# Designing a nanobody against a single-stranded DNA-binding protein

The target was a single-stranded DNA-binding protein from Bacteroidota, or possibly one domain of it. Proteins of this family coat exposed DNA strands during replication and repair.

Target sequence: MNQVQNSVTLIGNLGKDPQPINTQKDDTTMISFSLATNEVYNNKQGEKVTTTQWHRCVAFGKKAEVIKQYAQKGSKMAVQGSLRYTRYTDKEGVERFSVDITVNDFAFLDSKPEAQSA

Starting nanobody (VHH): QVQLVESGGGLVQPGGSLRLSCAASGFTLSDYDNYWVRQAPGKGPEWLSHMSDDGSTIKYTDSVKGRFTISRDNAKNTLYLQMNSLKPDDTAVYYCVAQDDMFPEYPYWGQGTQVTVSS

Predicted starting complex, target first:
């Protein structure tokens, strides 16, 4: 019931290494990463077309620590999460929306992901 | 922990030069748009210079164009601002900023370095 209210499942590849987000007054680890998904279809001329969508993903706590340690640019992942809409004010004072997927669960789909060296 | 640390500020006479450095740790500067921003007392922030993540686009605000030069050394993960022909109006705290266009609401800011231009 609750997962049906707000649930997104994606399988895709990371565009860059996961990036930490500084949280000034919180001990909780927070990271961001983009996930590319591809859709392949045939157009009216019978030609194969691939379109790519980029999804903003944010993870917190232990999930964030594991993703930061093991995922890198190009890593293939399955992500289940929730859509979150937030507002922020840009550098020109204009109110903007952002949309991201808060990661609830994930799986690495590459064989043997390696922890990044310090 | 992501960190940007500015250095190279100080007191300089009008007409002088300074080179500011901004060392990044915990992330790669060339994955982000990079900026220099200054804030003078009692004024809002002024975004002075921009370098795109791949370095192909460099922009300056009119007040510093021709006097300031942004550059980046990717091997040292460091951003620079060469400031020439300094004027008293350039007195401010100078910050470096790294911003991902995919996550613009989470820019990284340095602590700032003071530049004072005075006789």
């Amino acid at each position: 019931m609750n997962q049906v209210q707000n649930s997104v499942t994606l399988i895709g590849n990371l565009g860059k290494d996961p990036q930490p987000i500084n949280t000034q007054k919180d001990d909780t680890t927070m990271i961001s990463f983009s996930l590319a998904t591809n859709e392949v279809y045939n157009n009216k001329q019978g030609e194969k077309v691939t379109t790519t969508q980029w999804h903003r993903c944010v993870a917190f706590g232990k999930k964030a620590e594991v993703i930061k340690q093991y995922a890198q640019k190009g890593s293939k992942m399955a992500v289940q999460g929730s859509l979150r809409y937030t507002r922020y004010t840009d550098k020109e004072g204009v109110e903007r929306f952002s949309v991201d997927i808060t990661v609830n669960d994930f799986a690495f789909l590459d064989s043997k992901p390696e922890a990044q060296s310090a | 922990q992501v960190q940007l640390v500015e250095s190279g500020g100080g007191l300089v006479q009008p007409g002088g030069s300074l080179r500011l450095s901004c060392a990044a740790s915990g992330f790669t500067l060339s994955d982000y748009d990079n900026y220099w921003v200054r804030q003078a007392p009692g004024k809002g922030p002024e975004w002075l210079s921009h370098m795109s993540d791949d370095g192909s686009t460099i922009k300056y605000t009119d007040s510093v164009k021709g006097r300031f030069t942004i550059s980046r050394d990717n091997a040292k993960n460091t951003l620079y601002l060469q400031m020439n022909s300094l004027k008293p109006d350039d007195t401010a705290v100078y910050y470096c900023v790294a911003q991902d266009d995919m996550f613009p609401e989470y820019p990284y800011w340095g602590q700032g370095t003071q530049v004072t231009v005075s006789s």

The site combined strand residues of the target, including Met30, Ser32, Phe33, Arg56, Tyr88, Ser98 and Asp100, with loop residues such as Lys16, Gln19, Pro20, Ile21 and Lys91. Numbering runs sequentially along each chain and follows no antibody scheme. Both chains began with an Asp100, so its owner is always specified.

All structures and outcomes here were computed, and none was verified by experiment. Each design was made from the current lead, initially the starting nanobody, and compared with it.

## Phe103 to Arg

Changing Phe103 to Arg in CDR3 sharply decreased predicted affinity. The phenyl ring had rested against target Ser32, Phe33 and Arg56, and the variant could not be placed reliably. A positive charge near Arg56 was probably a poor replacement for a nonpolar ring.

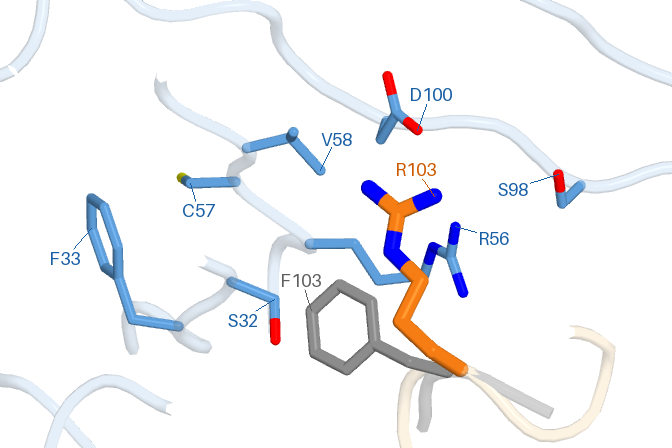
Phe103 to Arg, overlaid on the lead's pose near Ser32, Phe33 and Arg56, with the old side chain gray, the new one orange and target residues blue. Only one of the repeated predictions is pictured each time, with dashes for its possible hydrogen bonds; the text follows the consensus of the predictions, so the two can differ.

## Glu105 to Tyr

The CDR3 substitution Glu105 to Tyr scored far below the current lead, and its binding mode was uncertain. The glutamate had formed a salt bridge with target Arg56, hydrogen-bonded to Ser98 and touched Tyr88. These benefits apparently outweighed its closeness to the target's similarly charged Asp100.

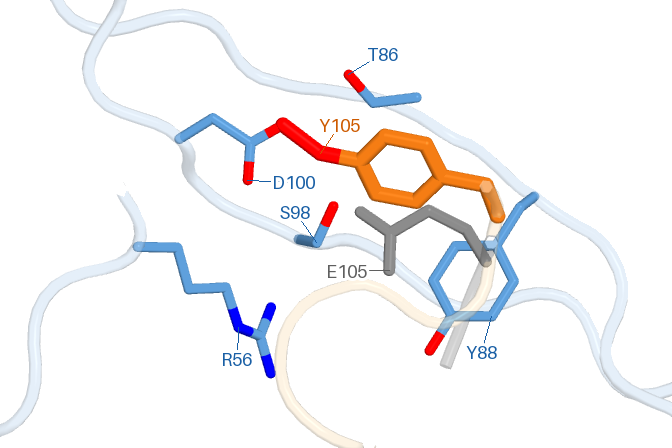
Glu105 to Tyr beside target Arg56, Tyr88, Ser98 and Asp100.

## Tyr106 to Ser

Tyr106 to Ser, also in CDR3, was predicted to be strongly deleterious. The tyrosine had covered target Ile21 and Met30, whereas the variant had no dependable placement. Serine retained a hydroxyl but presumably lacked the ring's reach and hydrophobic surface.

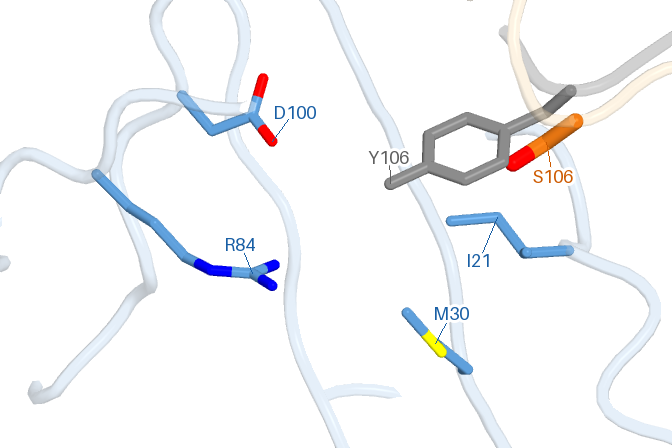
Tyr106 to Ser near target Ile21 and Met30.

## Phe103 to Thr and Tyr108 to Asn

Combining Phe103 to Thr with Tyr108 to Asn gave a design predicted to bind much worse. Tyr108, at the end of CDR3, had touched target Pro20 and Ile21 and hydrogen-bonded to the Pro20 backbone. With both rings removed, no convincing complex emerged, and the blame could not be divided between them.

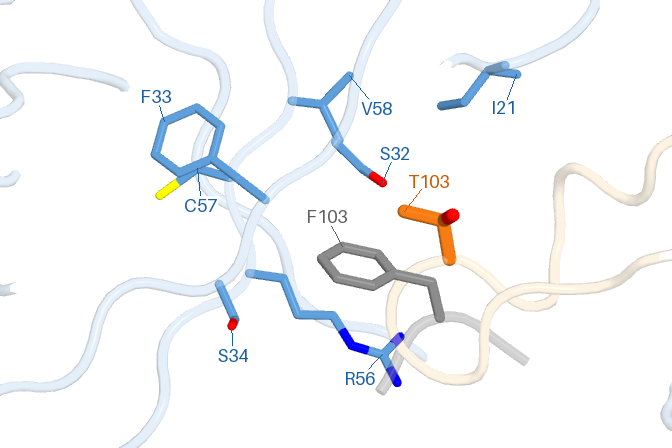
Phe103 to Thr near target Ser32, Phe33 and Arg56.

## Phe103 to Glu

Predicted affinity fell steeply with Phe103 to Glu. Although a carboxylate could in principle pair with target Arg56, the model found no reliable arrangement. Complementary charge did not appear to compensate for the ring's packing.

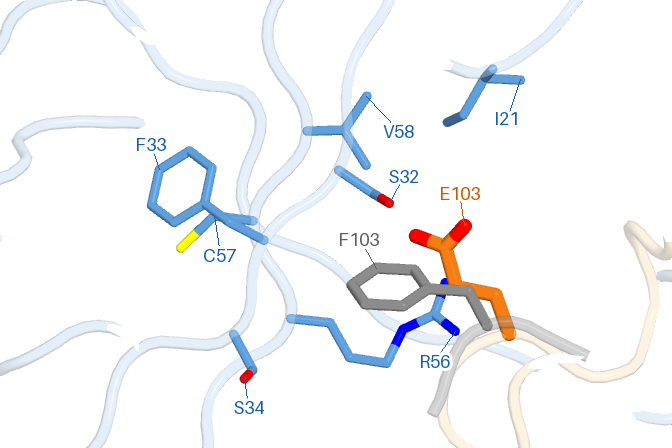
Phe103 to Glu, overlaid on the lead's pose near target Ser32, Phe33 and Arg56.

## Tyr106 to Val

Tyr106 to Val scored far below the current lead and left the nanobody's placement unresolved. Valine was hydrophobic, like target Ile21 and Met30, but probably too short to span the surface tyrosine had covered.

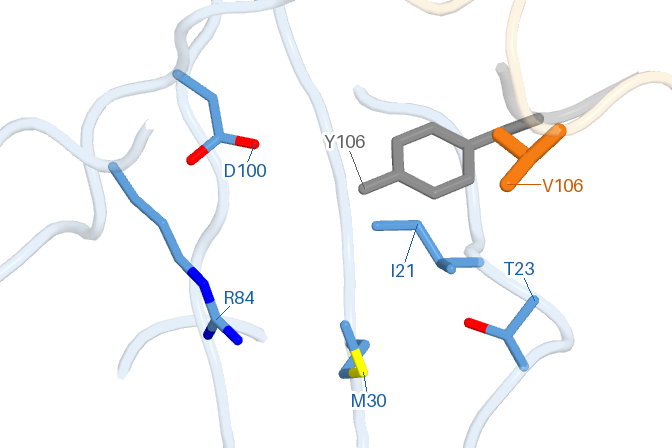
Tyr106 to Val near target Ile21 and Met30.

## Phe103 to Met

Replacing Phe103 with Met was predicted to be highly deleterious. Even this sizeable nonpolar residue yielded no trustworthy complex. The surface around target Ser32, Phe33 and Arg56 seemed to need a flat, rigid shape as well as hydrophobicity.

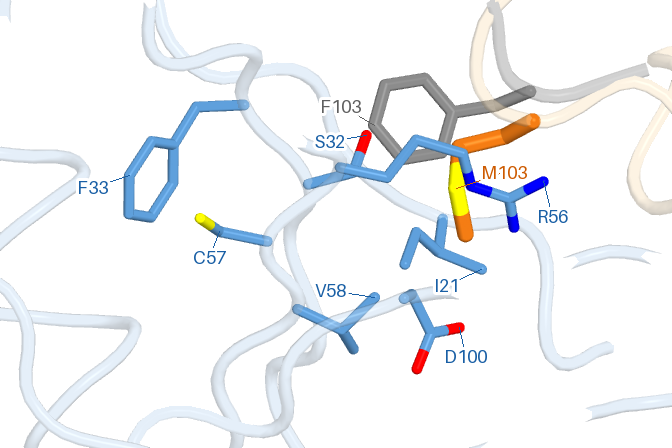
Phe103 to Met beside target Ser32, Phe33 and Arg56.

## Tyr32 to Gly and Tyr106 to Asn

Together, Tyr32 to Gly and Tyr106 to Asn greatly decreased predicted affinity. Tyr32, in CDR1, had lain against target Gln19 and hydrogen-bonded to it, while Tyr106 had covered Ile21 and Met30. The variant's orientation was uncertain, and either loss could have been responsible.

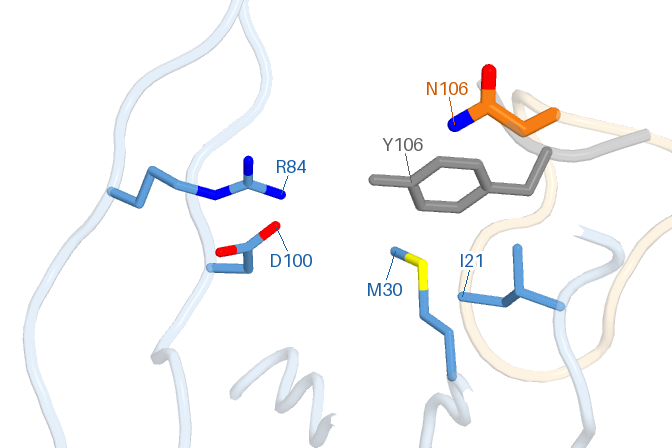
Tyr106 to Asn, overlaid on the lead's pose near target Ile21 and Met30.

## Tyr32 to Thr

The design carrying Tyr32 to Thr was predicted to bind worse. It could not be positioned with confidence, so the new contacts were unknown. Threonine probably offered target Gln19 less surface than an aromatic ring had.

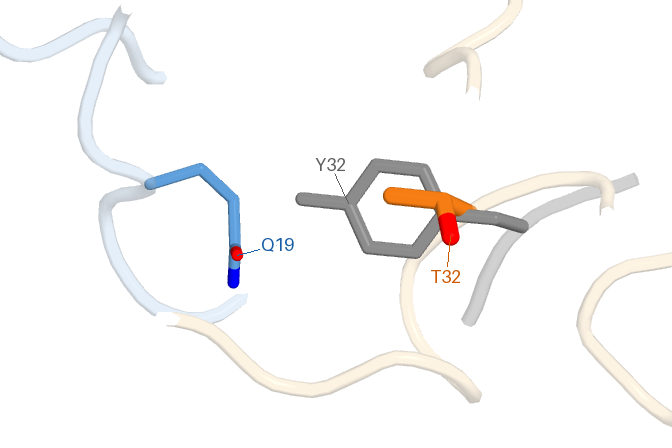
Tyr32 to Thr beside target Gln19.

## Tyr106 to Lys

Tyr106 to Lys scored below the current lead, with no well-defined complex. Lysine had length, but its flexible, charged chain was presumably a poor match for target Ile21 and Met30.

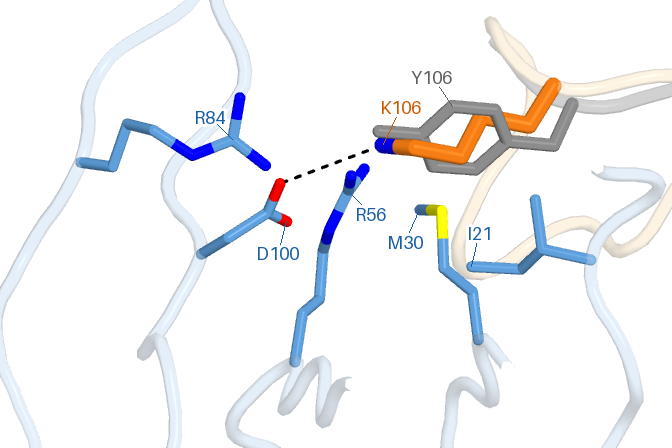
Tyr106 to Lys near target Ile21, Met30 and Asp100.

## Met102 to Phe

Met102 to Phe in CDR3 increased predicted affinity, and this design became the current lead. Methionine had contributed a backbone hydrogen bond to target Arg56. Phenylalanine kept it and added packing against Ser34, Trp54, His55 and Arg56.

Elsewhere, binder Asp31 lost its backbone hydrogen bond to target Lys16, Tyr32 its packing against Gln19, and Tyr106 its contact with Met30. Covering the Trp54 patch apparently outweighed these losses.

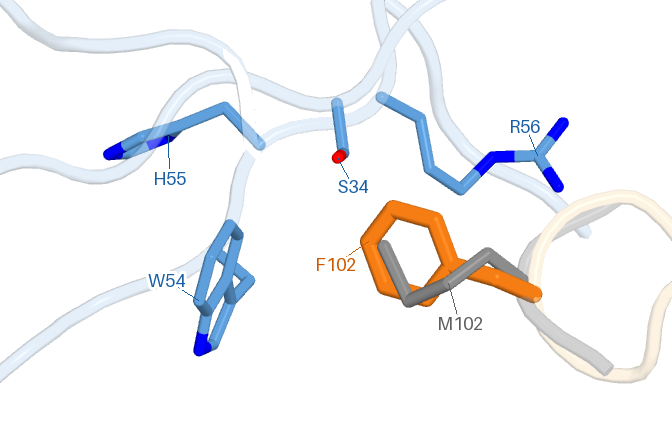
Met102 to Phe among target Ser34, Trp54, His55 and Arg56.

## Tyr32 to Phe and Tyr108 to Leu

Tyr32 to Phe with Tyr108 to Leu was predicted to bind much better, and both were carried forward. Position 32 exchanged its hydrogen bond to target Gln19 for packing against Gln19 and Pro20. Position 108 gave up its hydrogen bond to the Pro20 backbone, kept touching Pro20 and Asn22, and reached Ile21.

Binder Phe27 also met target Pro20, and Asp31 touched and hydrogen-bonded to Gln19, although Phe102 left His55. Closer nonpolar packing along the target loop plausibly explained the gain, but this design could not separate the substitutions.

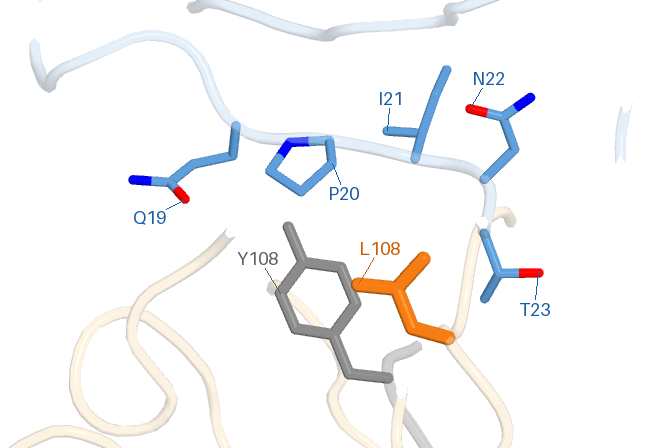
Tyr108 to Leu beside target Pro20, Ile21 and Asn22.

## Phe103 to Lys

A large drop in predicted affinity followed Phe103 to Lys, and no credible binding mode was found. Like arginine, lysine replaced the ring with a flexible cation, which was unlikely to suit a position beside target Arg56.

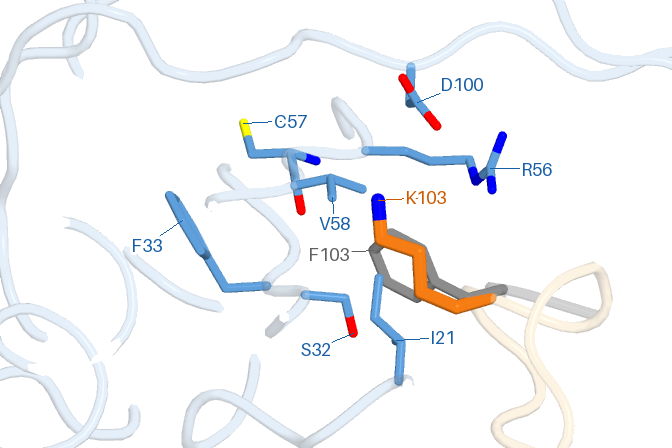
Phe103 to Lys, overlaid on the lead's pose near target Ser32, Phe33 and Arg56.

## Asp31 to Asn

Asp31 to Asn in CDR1 was predicted to be neutral and was not retained. Asparagine still touched target Gln19 but lost the hydrogen bond, suggesting that neither this bond nor the negative charge contributed much.

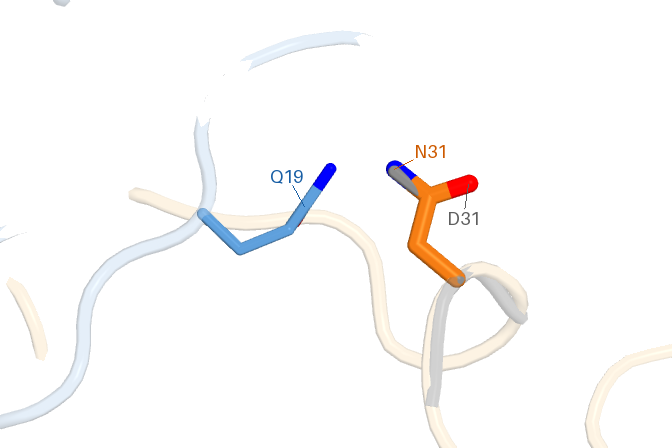
Asp31 to Asn beside target Gln19.

## Asp100 to Leu

Changing the binder's CDR3 Asp100 to Leu was predicted to be beneficial, making this design the current lead. The aspartate's salt bridge with target Lys16 gave way to leucine packing against Gln19. Binder Phe103 gained target Val58, Tyr106 regained Met30, and Leu108 traded Pro20 for Thr23.

Salt bridges near solvent often contribute little, because pairing charges costs hydration. Here, a better overall fit of CDR3 seemed to be worth more.

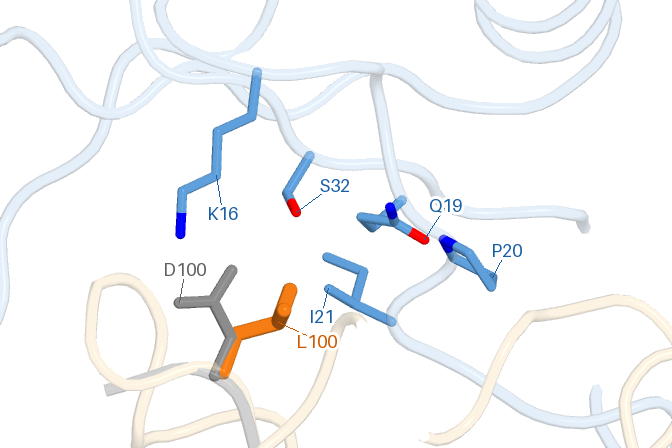
Binder Asp100 to Leu near target Lys16 and Gln19.

## Tyr106 to Phe and Leu108 to Ile

Tyr106 to Phe combined with Leu108 to Ile scored far below the current lead. In that lead, Tyr106 covered target Ile21 and Met30 and hydrogen-bonded to target Arg84 and Asp100. Phe106 only grazed Asn22, while Ile108 made no persistent contact where leucine had met Ile21, Asn22 and Thr23.

Binder Phe102 shifted from target Trp54 and Arg56 toward Ser32 and Phe33, and Val2 lost a backbone hydrogen bond with Gln24. A new salt bridge from binder Asp101 to target Lys16 did not compensate. The missing hydroxyl, isoleucine's branching near the backbone, or both could have displaced the loop.

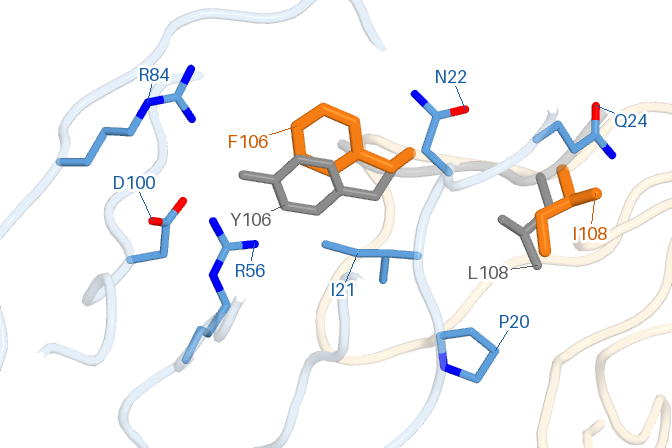
Tyr106 to Phe and Leu108 to Ile near target Ile21, Asn22, Arg84 and Asp100.

## Tyr106 to Asn

On its own, Tyr106 to Asn was predicted to bind far worse, and the complex was poorly determined. Asparagine could form hydrogen bonds but was probably too short and polar to cover target Ile21 and Met30 while reaching target Arg84 and Asp100.

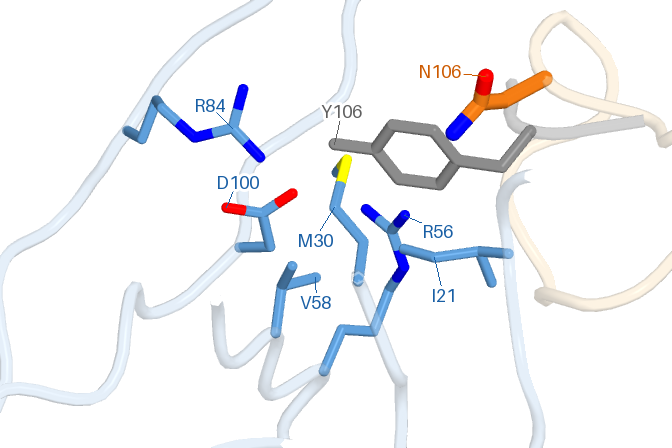
Tyr106 to Asn, overlaid on the lead's pose near target Ile21, Met30, Arg84 and Asp100.

## Phe103 to Tyr

Phe103 to Tyr greatly decreased predicted affinity. The ring still touched target Ser32, Arg56 and Val58, but left Phe33 and met the target's Asp100. Binder Tyr106 lost target Met30, and Val2 lost its backbone bond with Gln24. The site seemed to lack room for an added hydroxyl, although the contacts did not fully explain so large a penalty.

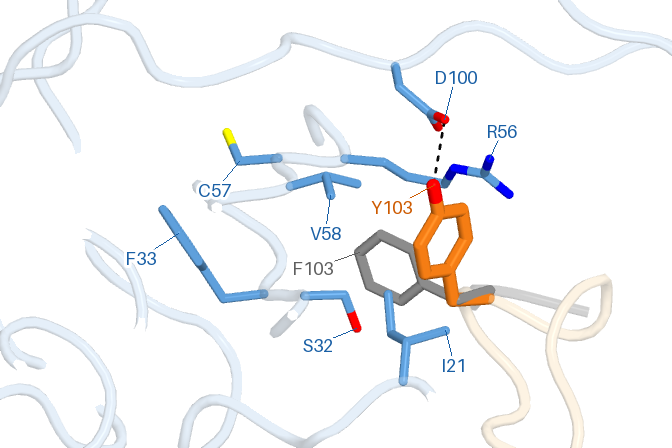
Phe103 to Tyr among target Ser32, Phe33, Arg56, Val58 and Asp100.

## Leu108 to Tyr

Reverting Leu108 to Tyr was predicted to be strongly deleterious. Tyrosine recovered its contact and hydrogen bond with target Pro20 and kept Asn22, but lost Ile21 and Thr23. Binder Val2 also lost its contacts with target Thr23 and Gln24. This isolated leucine's advantage in the current lead, probably a closer fit that let the target loop meet the nanobody's N-terminus.

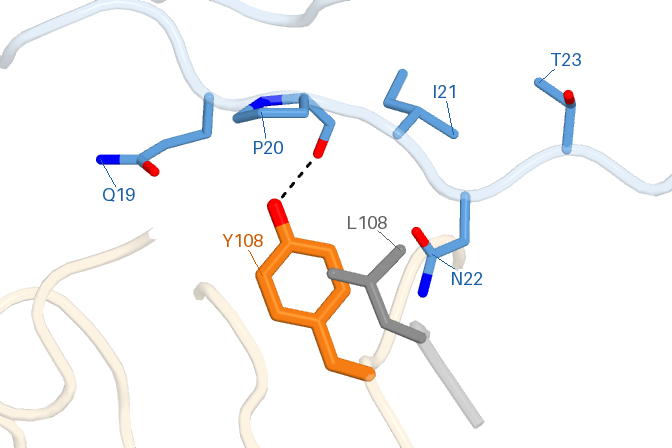
Leu108 to Tyr along target Pro20, Ile21, Asn22 and Thr23.

## The resulting design

The best design carried Tyr32 to Phe, Asp100 to Leu, Met102 to Phe and Tyr108 to Leu. It scored far above the starting nanobody, and its interface was modelled with confidence.

Final sequence: QVQLVESGGGLVQPGGSLRLSCAASGFTLSDFDNYWVRQAPGKGPEWLSHMSDDGSTIKYTDSVKGRFTISRDNAKNTLYLQMNSLKPDDTAVYYCVAQLDFFPEYPLWGQGTQVTVSS

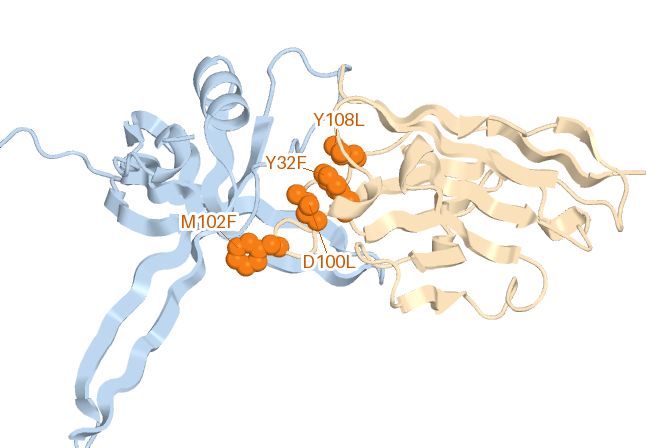
The final complex, with the target pale blue, the binder pale orange and side chains that differ from the start as orange spheres.

## What this target wants from a binder

The predictions favored an interface carried by CDR3. On the target's strands, they favored Phe102 against Trp54 and Phe103 against Ser32, Phe33, Arg56 and Val58. Glu105 supplied a negative partner for target Arg56, while Tyr106 offered a ring for Ile21 and Met30 and a hydroxyl for target Arg84 and Asp100.

Along the target loop from Gln19 to Gln24, they favored nonpolar packing from binder Leu100 and Leu108, even at the expense of a salt bridge or hydrogen bond. A ring at binder position 32 also seemed useful, although Phe was never tested there alone. Position 31 tolerated Asp or Asn.

The predictions argued against replacing Phe103, even with Met or Tyr, and against small or charged residues at 106. They also disfavored Tyr at 105 or 108, Thr at 32, and the pairing of Phe106 with Ile108.